The target is the bacterial putative oxidoreductase YgfF.

Target sequence: MRKVTVVTGGGRGIGAAVALRLARAGHDVGIGYERARDAAEATARAVRDAGGAAVAVQADVSREEDVDALFATVAGELGPVTGLVNNAGVPGPRGPFTETPVADIRRVIDVNLTGTVLCARRAALVMATSRGGAGGAIVNISSGQATLGGGGDYVHYAASKAGVDALTVGLSRELAGDGIRVNSVQPGVVDTEIHATMGDPDRAWTMGRAVPLGRPADPAEIASAVAWLMSDEASYTTGAVLRVAGGR

Starting nanobody, numbered sequentially along the chain: EVQLVESGGGLVRAGGSLRLSCAASLRGYSSLNTIRGWFRQDPGKEREFVAAIDWSTDYTSYPDSVKGRFTISKDNARNAVYLQMNNLKPEDTAVYYCAVHVIIPDETSFRDYWGQGTQVTVSS

Computed backbone of the complex, before any changes:
């Protein structure tokens, strides 16, 4: 049976790299996006060029009805869902905690944490073996900021990603009996503009100079870790919070 | 929105020392979520990495050409980064630039901010 994986925030950056990497690993990919339709459709074409079936679906992951429609559309077009990568997220506004509008804090929590909860809940309902599903895997994209605290500007973002890691541990235990593994990945500094800055190695790598591996990650390097966790080669890995940050 | 002011350059004999300073104004950004460093450049050449520090973790990095001779350090009170350059050689002659990368999580960001540069000249 082919693996059918939903990737939220799959139109750009890490999400797009994950979608493509999963296509090369034999997945069909449902690509969730909120606003970046052209980017999501380009990712869907890249998945198809790599041999996978793909569909791009507009969804605000903070809305339960959008999450339900996303999973229904992917199941209808690609077949029963066997995987989820929760990558949708926003940093929110930068600034001192006491000056950040509460509505903006709520939005960050709603997208990053509530959206991860809603997608994971829907995935569990359709994948659980006790409910007639085939089991599968969930990977939540967290952040190294979950343990670094947001650097003083992004405390709300850091809180949301630490919440994602706690959710990961709890669901891994609860869903193990239903054949579902649940892990998170904490990326560090990732250069999502690597094509646009090709030809200036110092310019492309300045952001990663104080990373122990001496450079930022390529999104494909994050995608490789995600694809491993989604694969049968990670069959004994659940509840892991995996830092992929070059030592940061 | 980010302004960097370098100081401390000048003329020095081989074997001497200089301390470069870069004061940062990070309007709208926290000083904590930055990578800061020094680069140097001869006319007509690409910039060469010299030193960097992660403001959050205190991890420092140097190329082999300066390791053991140069030390980067931070001053939170002054929002400044320093480069202590010891045992200077004529080949260290260059314009030295301060650079700051502001980390914006979960976004595509490659923004580096650069100072105007300060000349270091090492005579033999």
């Amino acid at each position: 049976m082919r693996k059918v994986t939903v990737v939220t925030g799959g139109g750009r950056g890490i999400g797009a790299a994950v979608a493509l990497r999963l296509a090369r690993a034999g997945h069909d990919v449902g690509i969730g996006y909120e606003r970046a339709r052209d980017a999501a459709e380009a990712t869907a074409r890249a998945v198809r060029d790599a041999g996978g079936a793909a569909v791009a679906v507009q969804a605000d992951v903070s809305r339960e009805e959008d999450v339900d429609a996303l999973f229904a559309t992917v199941a209808g077009e690609l077949g029963p869902v066997t995987g989820l990568v929760n990558n949708a997220g926003v940093p929110g506004p930068r600034g001192p905690f006491t000056e950040t509008p509460v509505a903006d804090i709520r939005r960050v929590i709603d997208v990053n944490l509530t959206g991860t909860v809603l997608c994971a809940r829907r995935a569990a309902l359709v994948m659980a073996t006790s409910r007639g599903g085939a089991g599968g895997a969930i990977v939540n994209i967290s952040s190294g900021q979950a343990t670094l605290g947001g650097g003083g500007d992004y405390v709300h973002y850091a809180a949301s990603k630490a919440g994602v890691d706690a959710l990961t541990v709890g669901l891994s235990r609860e869903l193990a009996g239903d054949g579902i593994r649940v892990n998170s990945v904490q990326p560090g500094v990732v250069d999502t503009e690597i094509h646009a800055t090709m030809g200036d190695p110092d310019r492309a790598w300045t952001m990663g100079r104080a990373v122990p591996l001496g450079r930022p990650a390529d999104p494909a390097e994050i995608a490789s870790a995600v694809a491993w966790l989604m694969s049968d080669e990670a069959s004994y890995t659940t509840g892991a919070v995996l830092r992929v940050a070059g030592g940061r | 929105e980010v302004q960097l002011v370098e100081s401390g350059g000048g003329l020095v004999r081989a074997g001497g020392s200089l301390r470069l300073s870069c004061a940062a104004s990070l309007r709208g950004y926290s000083s904590l979520n930055t990578i800061r460093g020094w680069f140097r450049q001869d006319p007509g050449k690409e910039r060469e990495f010299v030193a960097a520090i992660d403001w959050s973790t205190d991890y420092t990095s140097y190329p082999d050409s300066v390791k053991g001779r140069f030390t980067i350090s931070k001053d939170n009170a002054r929002n400044a980064v320093y480069l202590q350059m010891n045992n200077l050689k004529p080949e260290d002659t260059a314009v030295y630039y301060c650079a700051v990368h502001v980390i914006i999580p979960d976004e595509t960001s490659f923004r580096d901010y650069w100072g105007q540069g300060t000349q270091v000249t090492v005579s033999s």

All structures and binding effects described here are predicted by computation, not measured.

## Variant 1

With D106A in CDR3, the nanobody is expected to bind about as well as before. D106 rests against target Y157, which the shorter alanine only grazes. Elsewhere, binder F110 gains contact with target R203, and binder S30 loses a hydrogen bond to the backbone of target G151. The aspartate appears dispensable in this setting. The starting design remains the incumbent, the best so far and the base for further changes.

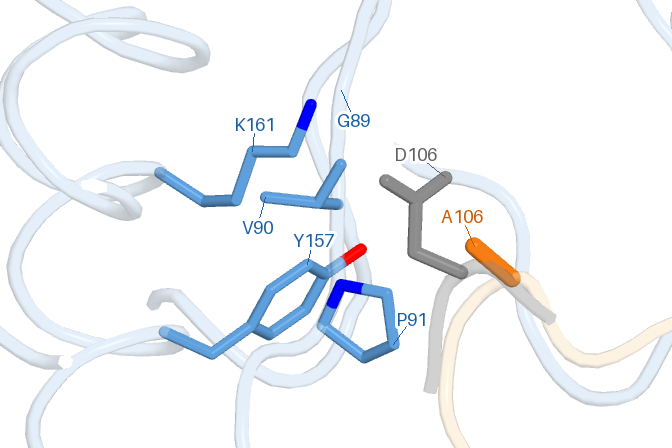
D106A near target V90, P91 and Y157, with the old side chain gray, the new one orange and target residues blue. In every panel, a dashed line is a polar contact in that particular model; the text counts only contacts that most of the models share.

## Variant 2

R27L+S30V+P105N leaves predicted binding essentially unchanged. In CDR1, L27 gives up a faint contact with target R94, and V30 loses the serine's hydrogen bonds to target G151 and D153. Its neighbors may compensate, since S31 now bonds to D153 and the L32 backbone to G151. In CDR3, N105 lies against target P91, whereas the proline lay against Y154 and Y157. The incumbent stays.

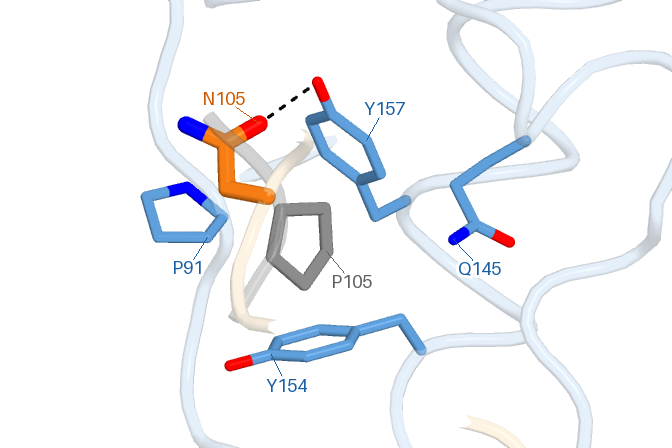
P105N among target P91, Y154 and Y157.

## Variant 3

R27Y+Y59F+P105F+T108V is expected to be a much weaker binder and is dropped. No reliable binding arrangement emerges, so only the old contacts offer clues. Binder R27 skims target R94, Y59 covers target A210, V211 and P212, and P105 sits against target Y154 and Y157. Binder T108 hydrogen-bonds to target T192, which a valine side chain cannot do. That loss or crowding by F105 could matter, but no change is isolated.

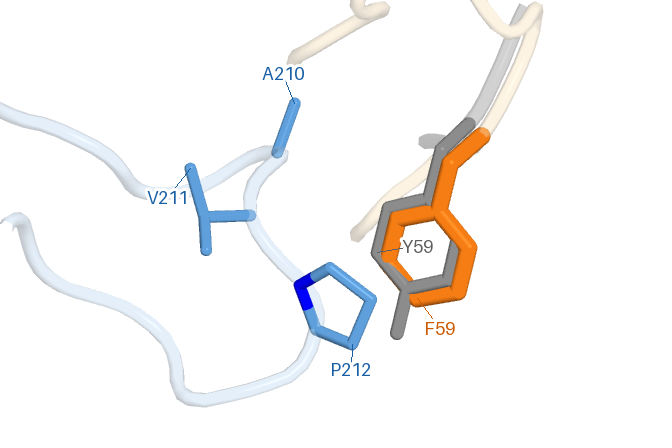
Y59F beside target A210, V211 and P212.

## Variant 4

G28A+I35V+Y59D+S61N gives what is expected to be a weaker binder. Binder A28 and N61 preserve hydrogen bonds to target R94 and the R209 backbone, respectively. However, V35 pulls back from target A210, and D59 only brushes the A210–P212 patch that the tyrosine covered. A small charged group is a poor match for that nonpolar surface, a plausible cost alongside the hydrogen bonds lost by binder S30. The incumbent is retained.

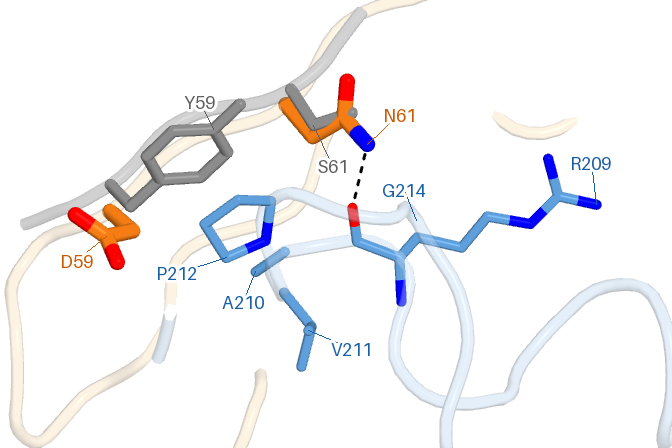
Y59D and S61N along target R209, A210, V211 and P212.

## Variant 5

S31F+I35V+S56L is expected to be a stronger binder and becomes the incumbent. In CDR2, S56 hardly reached target R248, while leucine settles against target L148 and G151, a good setting for a nonpolar side chain. In CDR1, position 31 goes from no lasting contact to a backbone hydrogen bond with target D153, and V35 keeps the contact with target A210. Binder N33 also gains a hydrogen bond to R248. The leucine's packing is an attractive explanation, though the credit belongs to the set.

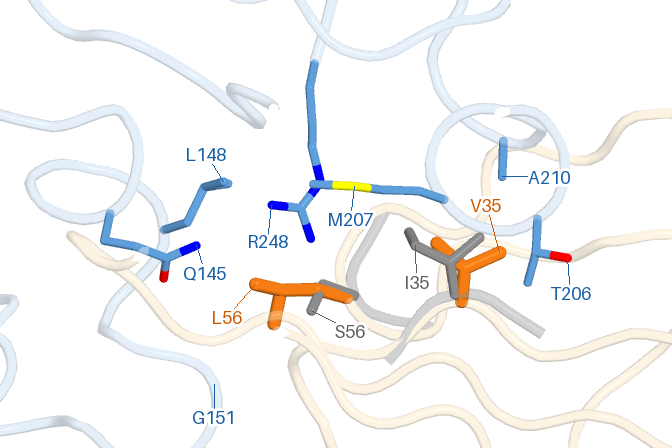
S56L and I35V with target L148, G151, A210 and R248.

## Variant 6

A much weaker binder is expected from F31P+V35T+D54S+P105R, and it is discarded. The model cannot place it with confidence. Proline restricts the backbone where binder F31 bonds to target D153, and threonine brings a polar group to the contact with target A210. Serine cannot keep binder D54's salt bridge to target R248, while R105 puts a long, charged chain where proline met target Y154 and Y157. Any of these could contribute.

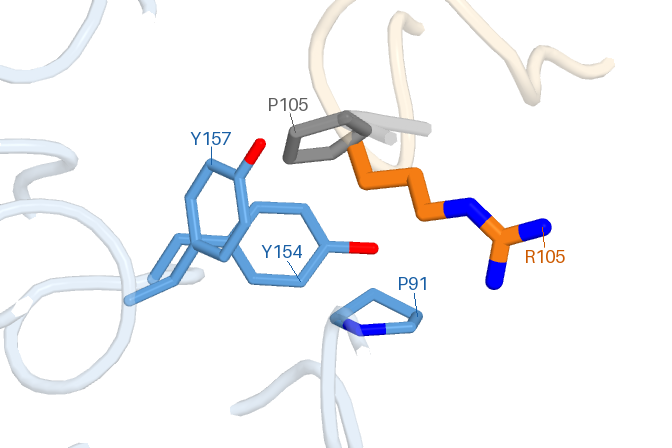
P105R near target P91, Y154 and Y157.

## Variant 7

A52G+Y59G+P105N+D106N is also expected to bind far more weakly, leaving the incumbent in place. No dependable complex is predicted. The glycines remove A52's light touch on target R209 and A210 and the whole ring that covers A210–P212. In this incumbent, binder D106 bonds to the backbone of target V90 and lies against P91 and Y157, so changing it may now cost more. Since P105N was tolerated in variant 2, it is a less likely sole cause.

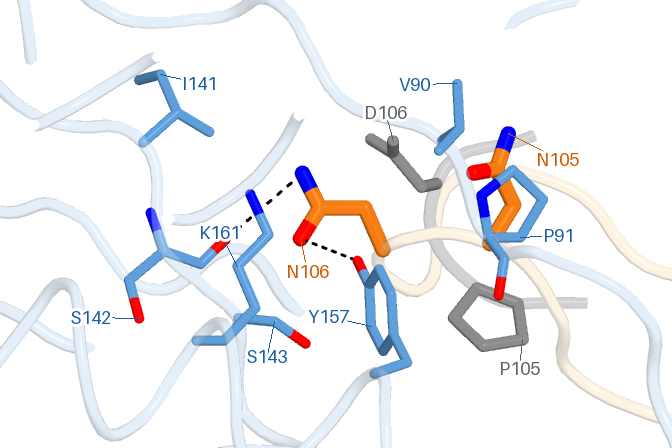
D106N and P105N near target V90, P91 and Y157.

## Variant 8

On its own, Y29K is expected to make a weaker binder, so the tyrosine stays. Its ring in CDR1 spreads across target R94, G95 and D153, whereas lysine makes only glancing contact with R94 and D153. The site seems to reward a broad, flat side chain. A positive charge might suit D153, but it also comes close to the positive R94.

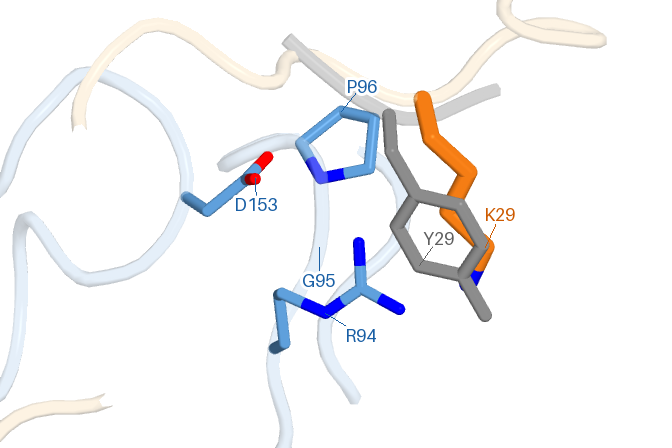
Y29K beside target R94, G95 and D153.

## Variant 9

For L32G+Y59I+H101D, the expectation is a weaker binder, and the incumbent holds. Binder G32 loses the leucine's packing on target G151 but keeps the backbone hydrogen bond. D101 stays against target T206 and M207 and adds a bond to the M207 backbone, although its charge may sit poorly by a methionine. I59 reaches only target P212, abandoning A210 and V211, which suggests that nonpolar character cannot replace the breadth of a ring.

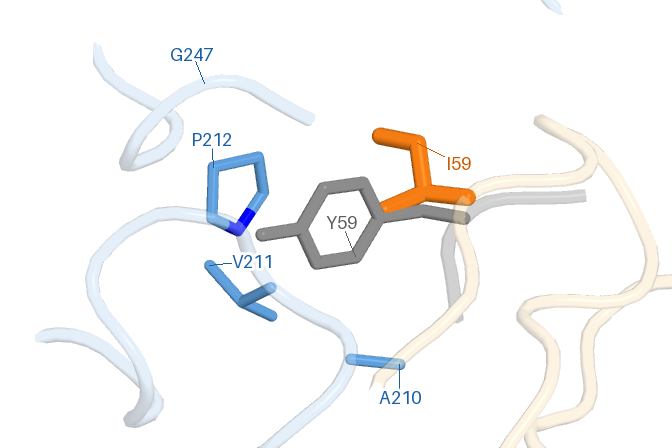
Y59I next to target A210, V211 and P212.

## Variant 10

Predicted binding falls sharply with A52M+S61Y+I103W, which is set aside. Every change adds bulk: A52 lies near target R209 and A210, S61 bonds to the R209 backbone, and I103 rests on target V189. Overcrowding is a reasonable guess, but without a trustworthy model of the complex it cannot be assigned to any position.

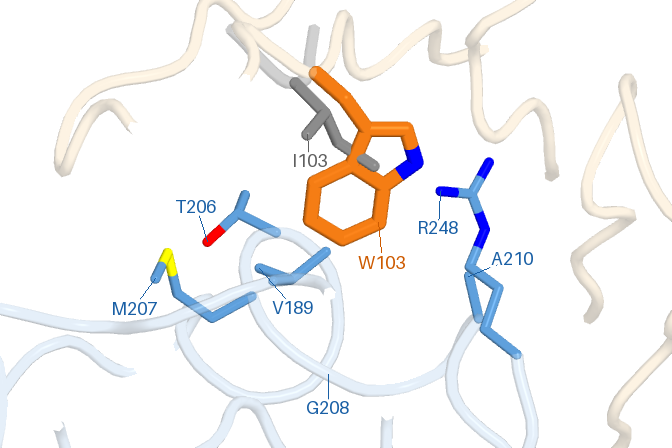
I103W near target V189, M207 and A210.

## Variant 11

The CDR3 changes P105S+D106G+F110R+D112E are expected to yield a far weaker binder and are not kept. The binding geometry is left uncertain. Serine and glycine probably loosen the stretch that meets target V90, P91, Y154 and Y157. Arginine replaces the nonpolar ring that lay on target M207, and glutamate lengthens the side chain facing target T206. Their separate effects cannot be told apart.

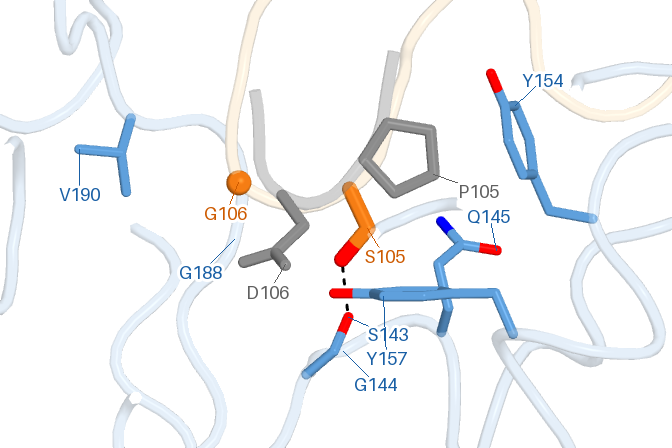
P105S and D106G near target Q145, Y154 and Y157.

## Variant 12

Y29F+D54Y+F110Y is expected to be a much weaker binder, so the incumbent continues. No convincing placement is found. The changes at 29 and 110 keep the rings that face target R94 and M207, respectively, and only remove or add a hydroxyl. D54Y is more drastic, exchanging the salt bridge to target R248 for a bulky neutral ring. It is the leading suspect, though it is not tested alone.

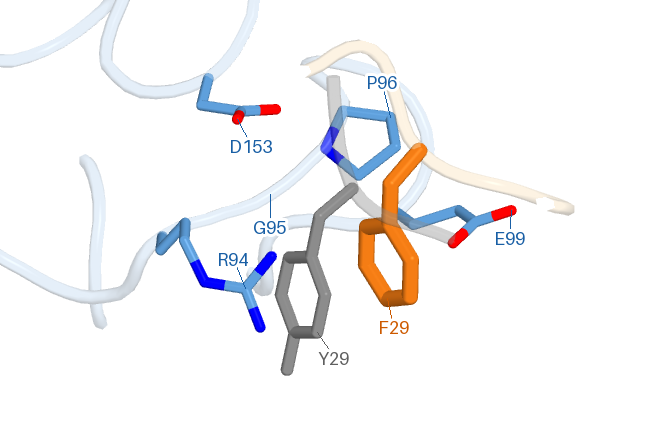
Y29F beside target R94, G95 and D153.

## Variant 13

From L32G+Y59F+H101G+I104P, a stronger binder is expected, and it takes over as incumbent. Binder F59 covers target A210, V211 and P212 just as tyrosine did, so the hydroxyl seems unnecessary and Y59F alone is unlikely to explain variant 3. G32 keeps its backbone bond to target G151. G101 largely withdraws from target T206 and M207, and P104 loses a faint contact with target Y154.

Nearby, binder P105 gains contact with target P91, and framework R47 replaces F49 against target W205. The glycine and proline in CDR3 may favor a better loop shape, but the contacts do not clearly explain the gain.

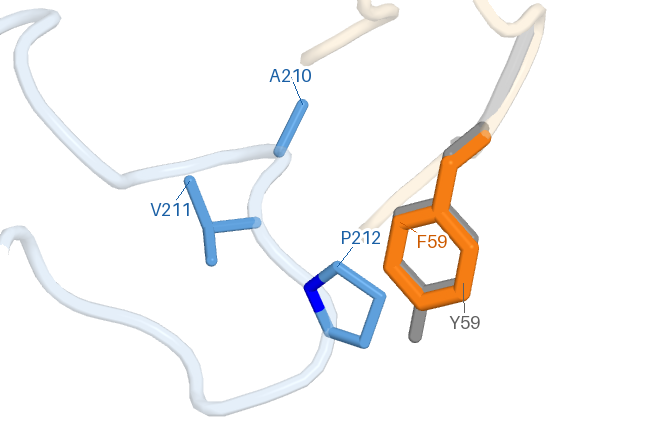
Y59F against target A210, V211 and P212.

## Variant 14

G28W+D54E+G101S is rejected, as it is expected to be a far weaker binder. Its position on the target is unresolved. Tryptophan adds great bulk where glycine just reached target P96, and serine adds a side chain near target T206. Glutamate retains the negative charge facing target R248 but holds it farther out. Every replacement of D54 so far accompanies a large predicted loss, hinting that length matters as well as charge, although other changes are always present.

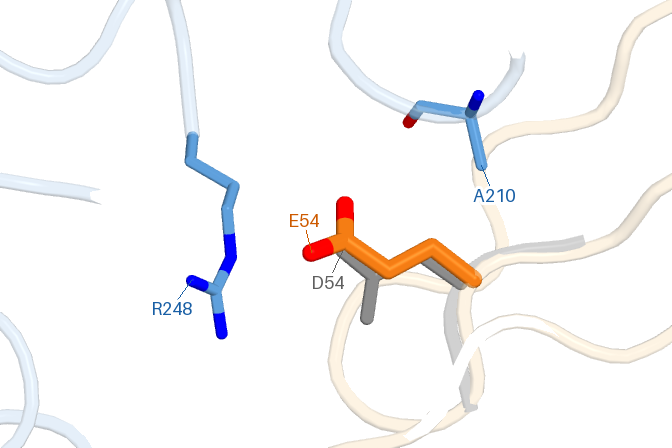
D54E near target A210 and R248.

## Variant 15

F31A+G32N+L56S+F110L is expected to be a weaker binder, and the incumbent is unchanged. Binder A31 loses the phenylalanine's packing on target R94 and its backbone bond to D153, while N32 loses the backbone bond to target G151. S56 gains a hydrogen bond to target R248 but leaves L148 and G151. L110 keeps target V189 and M207 but no longer reaches A204. The new polar contact apparently cannot repay these combined losses.

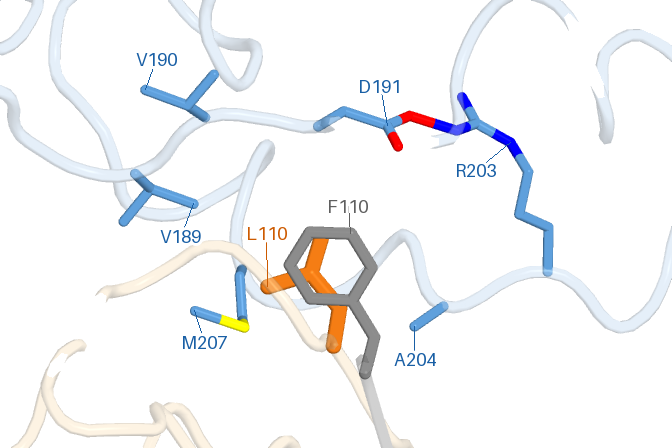
F110L among target V189, A204 and M207.

## Variant 16

The single change E107D is expected to give a stronger binder and is carried forward. In CDR3, E107 lies against target I14, V190 and T192, with a backbone hydrogen bond to T192. Aspartate gives up V190, keeps the rest and adds a hydrogen bond to the backbone of I14. The shorter side chain probably positions the same charge better for that backbone. Binder T57 also gains contact with target L148, while binder S30 loses some hydrogen bonding to target G151 and D153.

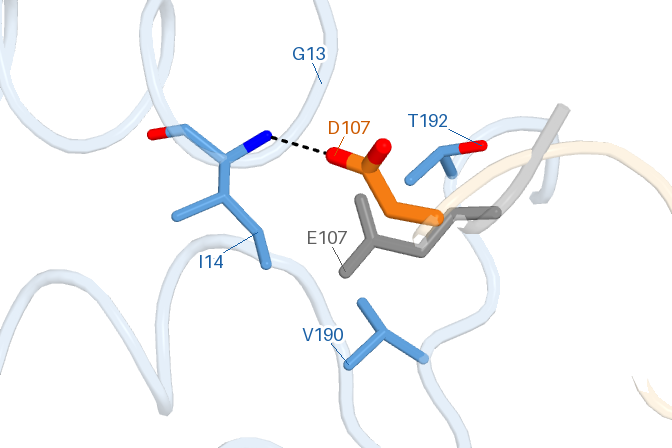
E107D with target G13, I14, V190 and T192.

## What the predictions favor

Variant 16 is the best design overall and is expected to be a much stronger binder than the start. It carries S31F+L32G+I35V+S56L+Y59F+H101G+I104P+E107D.

Final sequence: EVQLVESGGGLVRAGGSLRLSCAASLRGYSFGNTVRGWFRQDPGKEREFVAAIDWLTDFTSYPDSVKGRFTISKDNARNAVYLQMNNLKPEDTAVYYCAVGVIPPDDTSFRDYWGQGTQVTVSS

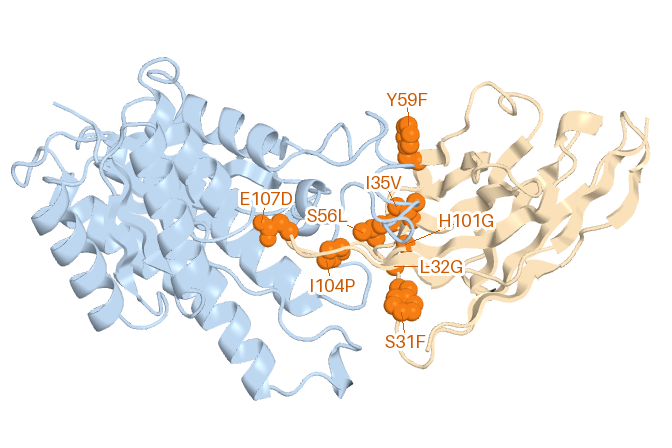
The final complex, with the target pale blue, the binder pale orange and side chains that differ from the start as orange spheres.

In CDR1, the predictions favor rings at 29 and 31 against target R94, and a backbone at 30–32 that can hydrogen-bond to target G151 and D153. Binder N33 adds polar links to target Q145 and R248. In CDR2, they favor aspartate at 54 for target R248, leucine at 56 for L148 and G151, an aromatic ring at 59 across A210–P212, and a small polar residue at 61 for the R209 backbone.

In CDR3, the favored design has nonpolar I103 and F110 at target V189, with F110 also on M207, and P105 against target P91, Y154 and Y157. Aspartate at 107 reaches the backbone of target I14. Binder D112 and framework F39, R47 and W114 hold the target's W205–T206 region.

The predictions argue against lysine at 29, losing the ring at 59, replacing D54, and adding bulk at 52, 61 and 103 together. Only the preferences for Y29 over lysine and D107 over glutamate rest on isolated changes; the others are inferred from combinations and modelled contacts.